Mutational analysis of a minibinder against a winged helix-turn-helix domain

The target was a winged helix-turn-helix domain-containing protein from Bacteroidota, possibly one domain of a longer chain. The binder was a helical miniprotein of 87 residues.

Target sequence: MNLTLRAYQILVKLLEQKGEFVSKQVLVTEIWGGSFDFNTNTIEVYISFIRNKLDKPFGKNTIKTKVGYGYYIDFN

Starting binder sequence: SVDEEAALLNDIRQRVERAAKRKDNRGLITLMIMYAVLTIYIDEAEVIAAKETLKDIKARRKSLIKQAKDLRKEALRLIKEKIAAAQ

Computed backbone of the complex, before any changes:
């Protein structure tokens, strides 16, 4: 599993959307190009990795989840 | 270098704290992102370096095991010669 590369790609995508909501399907399609195996992979693993790098060092919660749908960066 | 990376991370962390104190939310998030990207890059570099170090250790261990086996073989040969010479 290339956790670091995929986490970086997700973070870049969330940043490109400037705080707008990004669906799980958009992330999977844009980053994996249809090769995402839902039986062996979960997007939540990569989101957790990003939170550990972005939010946890500073006690923040900037990566927001809309349960079952997707994610966004809260710039406020 | 490792020292330069640590200094940069510390500088960014200090800037994050100052941005948080003055309630500069966009500056804060920008600096947090820079910190995250840098730590991700450093982690990747550390994994690569650790893999190279492990490769070197394994090669050295393999070489030492071979040297030990060769020494044991030579010692057994010399013992055999001494026994044969005593007959």
């Amino acid at each position: 599993m290339n956790l670091t590369l995929r986490a970086y790609q997700i973070l870049v995508k969330l940043l490109e959307q400037k705080g707008e909501f990004v669906s799980k399907q958009v992330l999977v399609t844009e980053i994996w190009g249809g090769s995402f195996d839902f039986n062996t992979n979960t997007i939540e693993v990569y989101i957790s990795f990003i939170r550990n790098k972005l939010d946890k060092p500073f006690g923040k919660n900037t990566i927001k989840t809309k349960v079952g749908y997707g994610y966004y960066i809260d710039f406020n | 270098s490792v020292d330069e990376e640590a200094a940069l991370l510390n500088d960014i962390r200090q800037r994050v704290e100052r941005a948080a104190k003055r309630k500069d939310n966009r500056g804060l998030i920008t600096l947090m992102i820079m910190y995250a990207v840098l730590t991700i890059y450093i982690d990747e570099a550390e994994v690569i370096a650790a893999k190279e170090t492990l490769k070197d250790i394994k090669a050295r261990r393999k070489s030492l095991i071979k040297q030990a086996k060769d020494l044991r073989k030579e010692a057994l040969r010399l013992i055999k010669e001494k026994i044969a010479a005593a007959q």

The target's site combined nonpolar and aromatic side chains on helices (Tyr8, Leu11, Leu15, Phe49, Leu54) with loop phenylalanines (Phe58, Phe75) and polar residues such as Thr4 and Lys53. The starting binder met it mainly through helix 2. All structures and binding outcomes here were predicted by computer, and none was measured. Each design was made from, and compared with, the best so far, called the template.

Design 1. The binder bearing p.Asp43Gly was predicted to engage the target less tightly than the template did. Asp43, on binder helix 2, had formed a salt bridge with target Lys53, and the mutant had no reliable pose. Glycine removes the charge and tends to destabilize helices, so either effect could have been responsible.

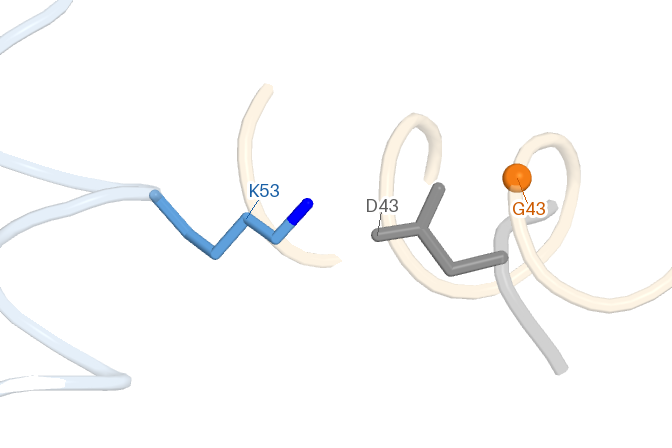
The p.Asp43Gly mutation beside target Lys53, with the old side chain in gray, the new in orange and target residues in blue. Each close-up shows one of several predicted models, with close polar atoms joined by dashes; only those that persist from model to model count as bonds in the text.

Design 2. The binder was changed by p.Ile33Arg, and predicted binding was impaired. Ile33, on helix 2, had rested against target Leu15 and Leu54, whereas the arginine variant could not be placed with confidence. A long, charged side chain probably suited this leucine surface poorly.

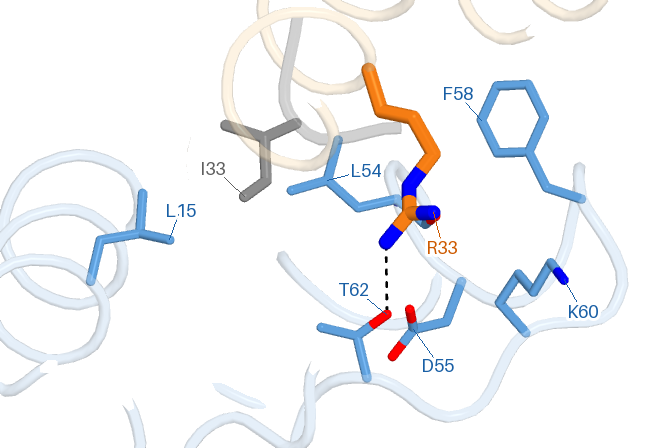
The p.Ile33Arg mutation with target Leu15, Leu54, Asp55, Phe58, Lys60 and Thr62.

Design 3. Introduced into helix 2, p.Ala36Lys compromised the computed affinity. The methyl group of Ala36 had fitted against target Lys53 and Leu54. No dependable pose emerged with lysine, which may have crowded this spot and repelled Lys53.

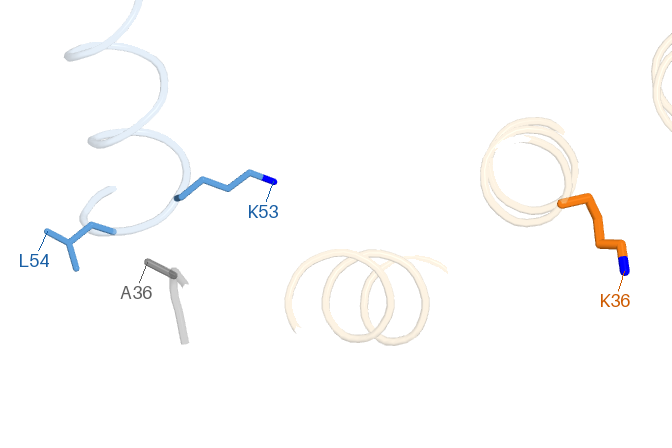
The p.Ala36Lys mutation, laid onto the template's pose, with target Lys53 and Leu54.

Design 4. With p.Ile29Thr, the binder was expected to hold the target less tightly than the template did. Ile29, on helix 2, had packed against target Thr62 and Phe75, but the mutant's placement was uncertain. Threonine retains the branching while being smaller and more polar, which suggested that nonpolar bulk mattered here.

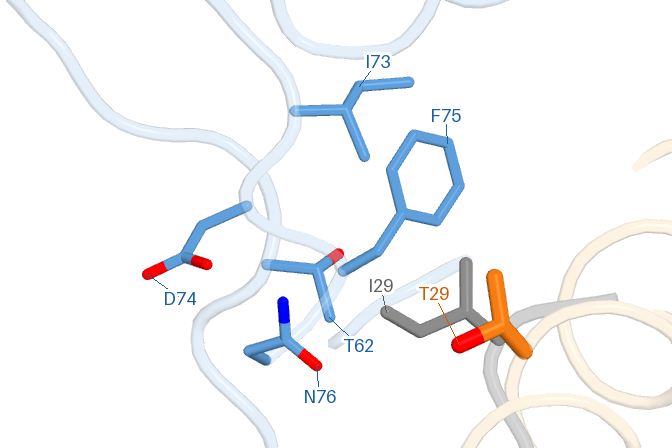
The p.Ile29Thr mutation with target Thr62, Ile73, Asp74, Phe75 and Asn76.

Design 5. The next change was p.Ala36Arg, and what followed was an impairment of modelled binding. Alanine's fit against target Lys53 and Leu54 again gave way to an unresolved pose. Both replacements at this position were long and positive, so size and charge could not be told apart as causes.

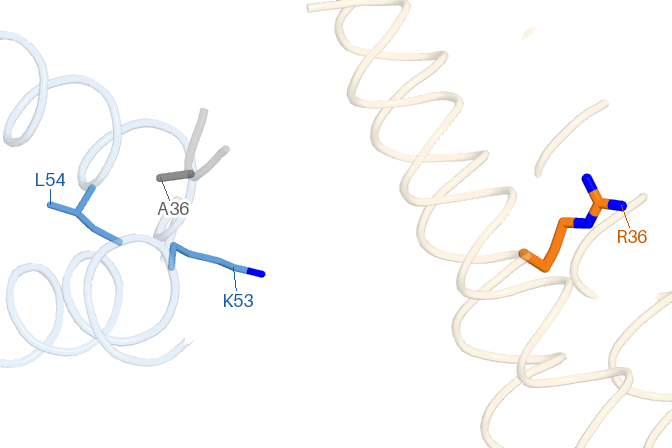
The p.Ala36Arg mutation, laid onto the template's pose, with target Lys53 and Leu54.

Design 6. The mutation p.Asn25His gave a lower predicted affinity. Asn25, on helix 2, had only grazed target Phe75 and Asn76, yet histidine left the complex without a trustworthy pose. Such light contact explained little, although the ring may have been harder to accommodate than the amide.

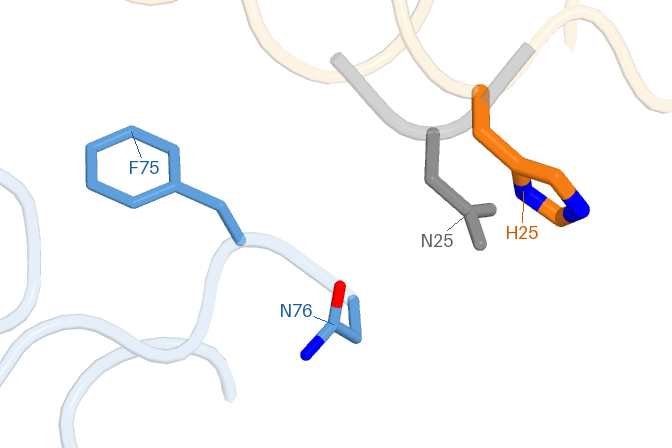
The p.Asn25His mutation with target Phe75 and Asn76.

Design 7. The binder bearing p.Val37Ile was predicted to engage the target about as tightly as the template did. Both side chains packed against target Tyr8 from helix 2, so the extra carbon was apparently tolerated without adding much. Valine was retained.

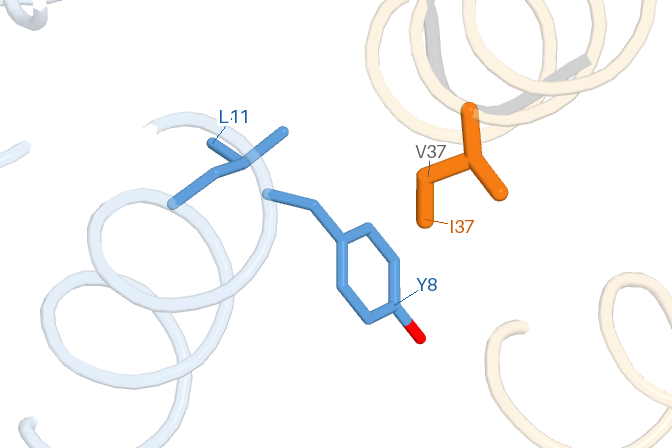
The p.Val37Ile mutation with target Tyr8 and Leu11.

Design 8. When the binder was changed by p.Thr39Tyr, computed binding weakened. Thr39, on helix 2, had made only marginal contact with target Lys53, and the tyrosine variant had no well-defined pose. A large aromatic ring may have been a poor neighbor for that charged residue.

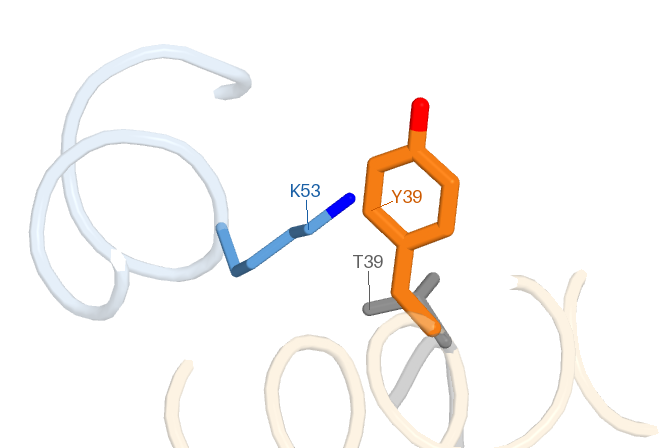
The p.Thr39Tyr mutation with target Lys53.

Design 9. Introduced into helix 2, p.Glu46Lys left the expected affinity roughly conserved. Neither residue touched the target consistently, which probably explained why a full charge reversal mattered so little. The template kept Glu46.

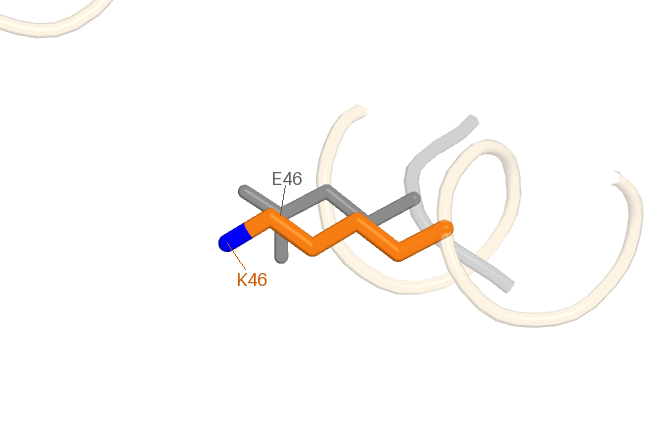
The p.Glu46Lys mutation, with no target residue near enough to draw.

Design 10. The binder carrying p.Asn25Leu was modelled as binding less tightly than the template. Asparagine's glancing contact with target Phe75 and Asn76 was replaced by no reliable pose. Leucine is similar in size but cannot hydrogen bond through its side chain, so polarity may have counted here.

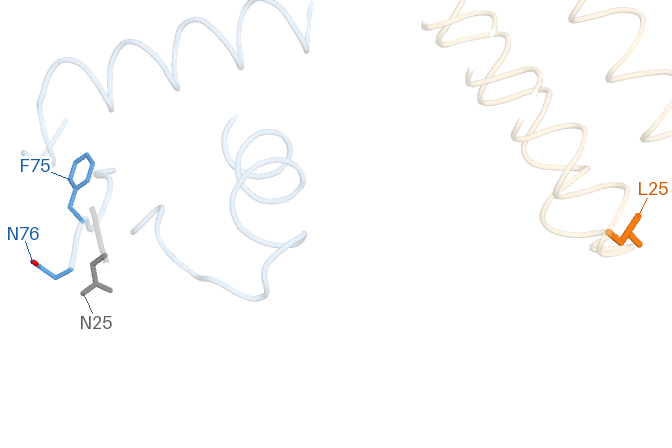
The p.Asn25Leu mutation, laid onto the template's pose, with target Phe75 and Asn76.

Design 11. The binder was changed by p.Ile33Ala, and predicted binding was enhanced. Isoleucine had touched target Leu15 and Leu54, while alanine touched only Leu15. Taken with the arginine result, this suggested a tight space in which a small side chain, also favorable to helix formation, let helix 2 sit more comfortably. This design became the template.

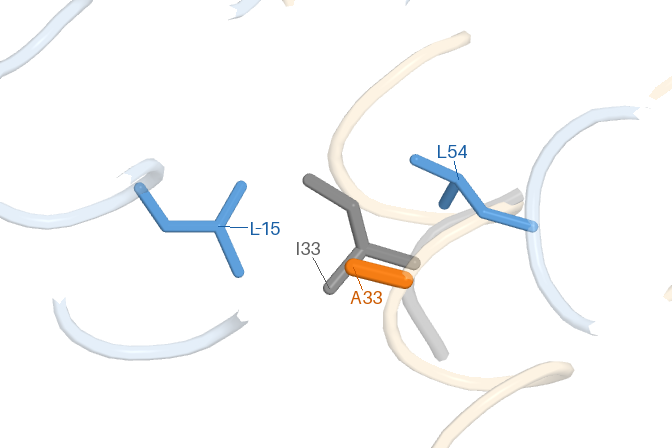
The p.Ile33Ala mutation with target Leu15 and Leu54.

Design 12. Introduced into the new template, p.Asn25Tyr severely compromised the computed affinity. Binder Asn25 had by now packed against target Asn76, but the tyrosine variant could not be positioned reliably. With histidine and leucine also disfavored, this spot seemed to prefer a compact, polar amide.

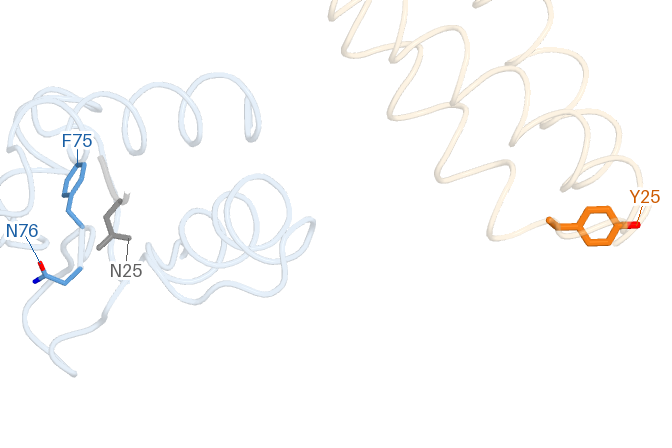
The p.Asn25Tyr mutation, laid onto the template's pose, with target Phe75 and Asn76.

Design 13. The binder bearing p.Glu17Lys was expected to engage the target about as tightly as the template did. This helix 1 position made no persistent target contact with either charge. Elsewhere, binder Asn25 gained packing against target Phe75 and a hydrogen bond to its backbone, without evident benefit. The mutation was not carried forward.

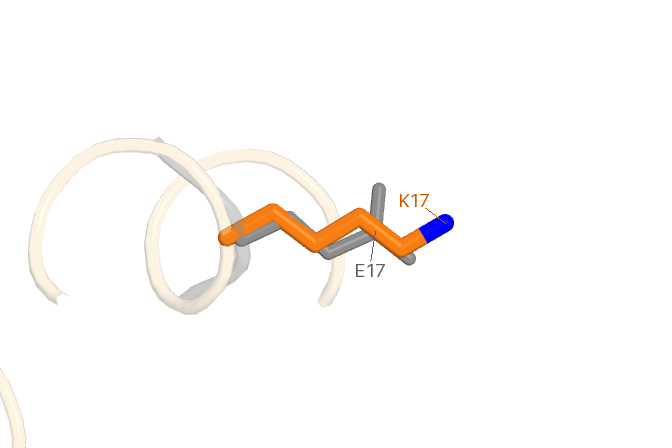
The p.Glu17Lys mutation, with no target residue near enough to draw.

Design 14. The binder was changed by p.Thr39Glu, and a large enhancement of modelled binding followed. Like threonine, glutamate only brushed target Lys53, but the pose shifted. On binder helix 1, Glu5 now packed against target Met1, and Leu8 and Ile12 against target Tyr8. In exchange, binder Arg13 lost its hydrogen bond to the backbone of target Pro57, binder Tyr35 lost contact with that proline, and binder Val16 left target Phe58. Attraction toward Lys53 may have encouraged the new arrangement, although Glu39 formed no salt bridge. This design became the template, carrying p.Ile33Ala+p.Thr39Glu.

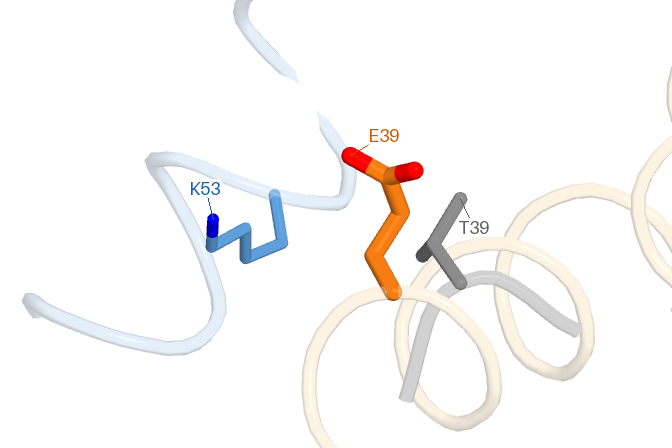
The p.Thr39Glu mutation with target Lys53.

Design 15. Introduced at the same position, p.Glu39Leu gave a sharply lower predicted affinity. Leucine packed against target Lys53, which glutamate had hardly reached, but the pose moved and binder Glu5, Leu8 and Ile12 lost their contacts with target Met1 and Tyr8. Alongside the threonine and tyrosine results, this suggested that negative charge mattered more here than local packing. Glu39 was retained.

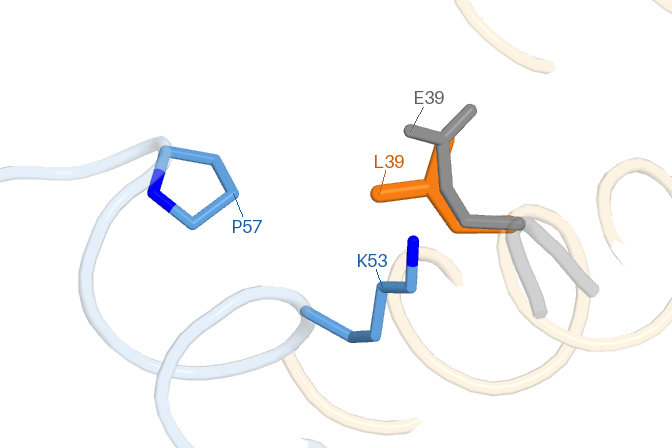
The p.Glu39Leu mutation with target Lys53 and Pro57.

Design 16. The binder bearing p.Asp3Glu was predicted to engage the target far less tightly than the template did. Asp3, near the start of helix 1, had no lasting target contact, yet lengthening it by one carbon left no credible pose. The contacts did not explain this result, and Asp3 was retained.

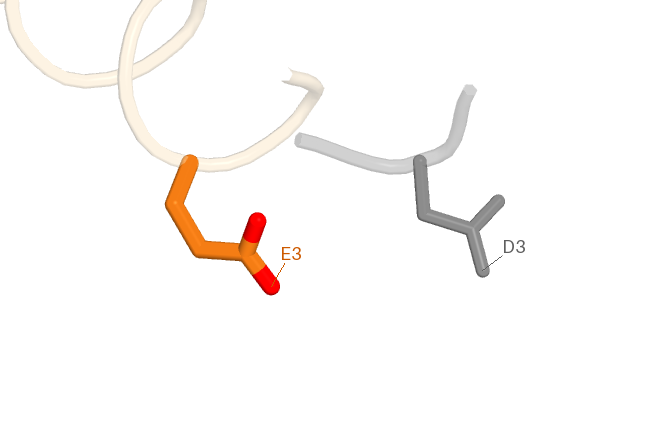
The p.Asp3Glu mutation, laid onto the template's pose, with no target residue near enough to draw.

The best binder overall was design 14, p.Ile33Ala+p.Thr39Glu. Its predicted binding was far better than that of the starting design, and its interface was modelled with confidence.

Final binder sequence: SVDEEAALLNDIRQRVERAAKRKDNRGLITLMAMYAVLEIYIDEAEVIAAKETLKDIKARRKSLIKQAKDLRKEALRLIKEKIAAAQ

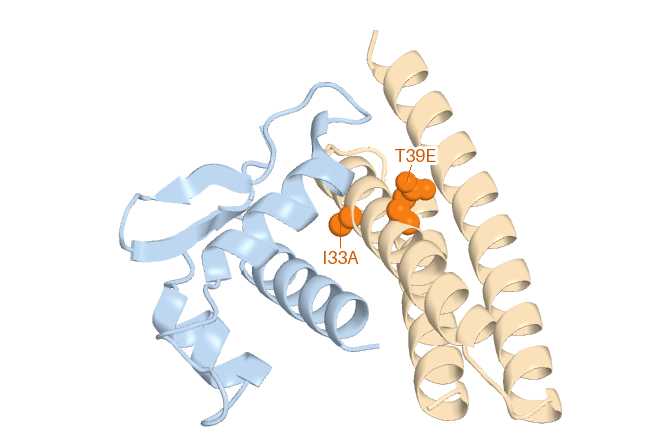
The whole final complex, with the target in pale blue, the binder in pale orange and the side chains changed by p.Ile33Ala+p.Thr39Glu as orange spheres.

In this complex, binder helix 2 carried most of the interface. Its Met32 and Tyr35 met target Phe58, Ile40 lay against target Leu3, Thr4, Phe49 and Lys53, and Glu44 hydrogen bonded to the backbone of target Asn2, Leu3 and Thr4. From binder helix 1, Leu8, Ile12 and Arg15 contacted target Tyr8, with Arg15 also forming a salt bridge to target Glu16. Leu76 and Ile79 of binder helix 3 added packing on target Phe58. None of these binder positions was mutated, so their individual importance remained untested.

Among the binder positions tested, the predictions favored nonpolar bulk at 29, against target Thr62 and Phe75, and valine or isoleucine at 37, against target Tyr8. They favored alanine at 33, finally beside target Leu11, and at 36, beside target Lys53 and Leu54. They also favored asparagine at 25, hydrogen bonded to the backbone of target Phe75, and acidic residues near target Lys53, with Asp43 forming the salt bridge and Glu39 lying nearby. They disfavored long positive side chains at 33 and 36, threonine at 29, glycine at 43, rings or leucine at 25, tyrosine or leucine at 39 and, for no evident reason, glutamate at 3.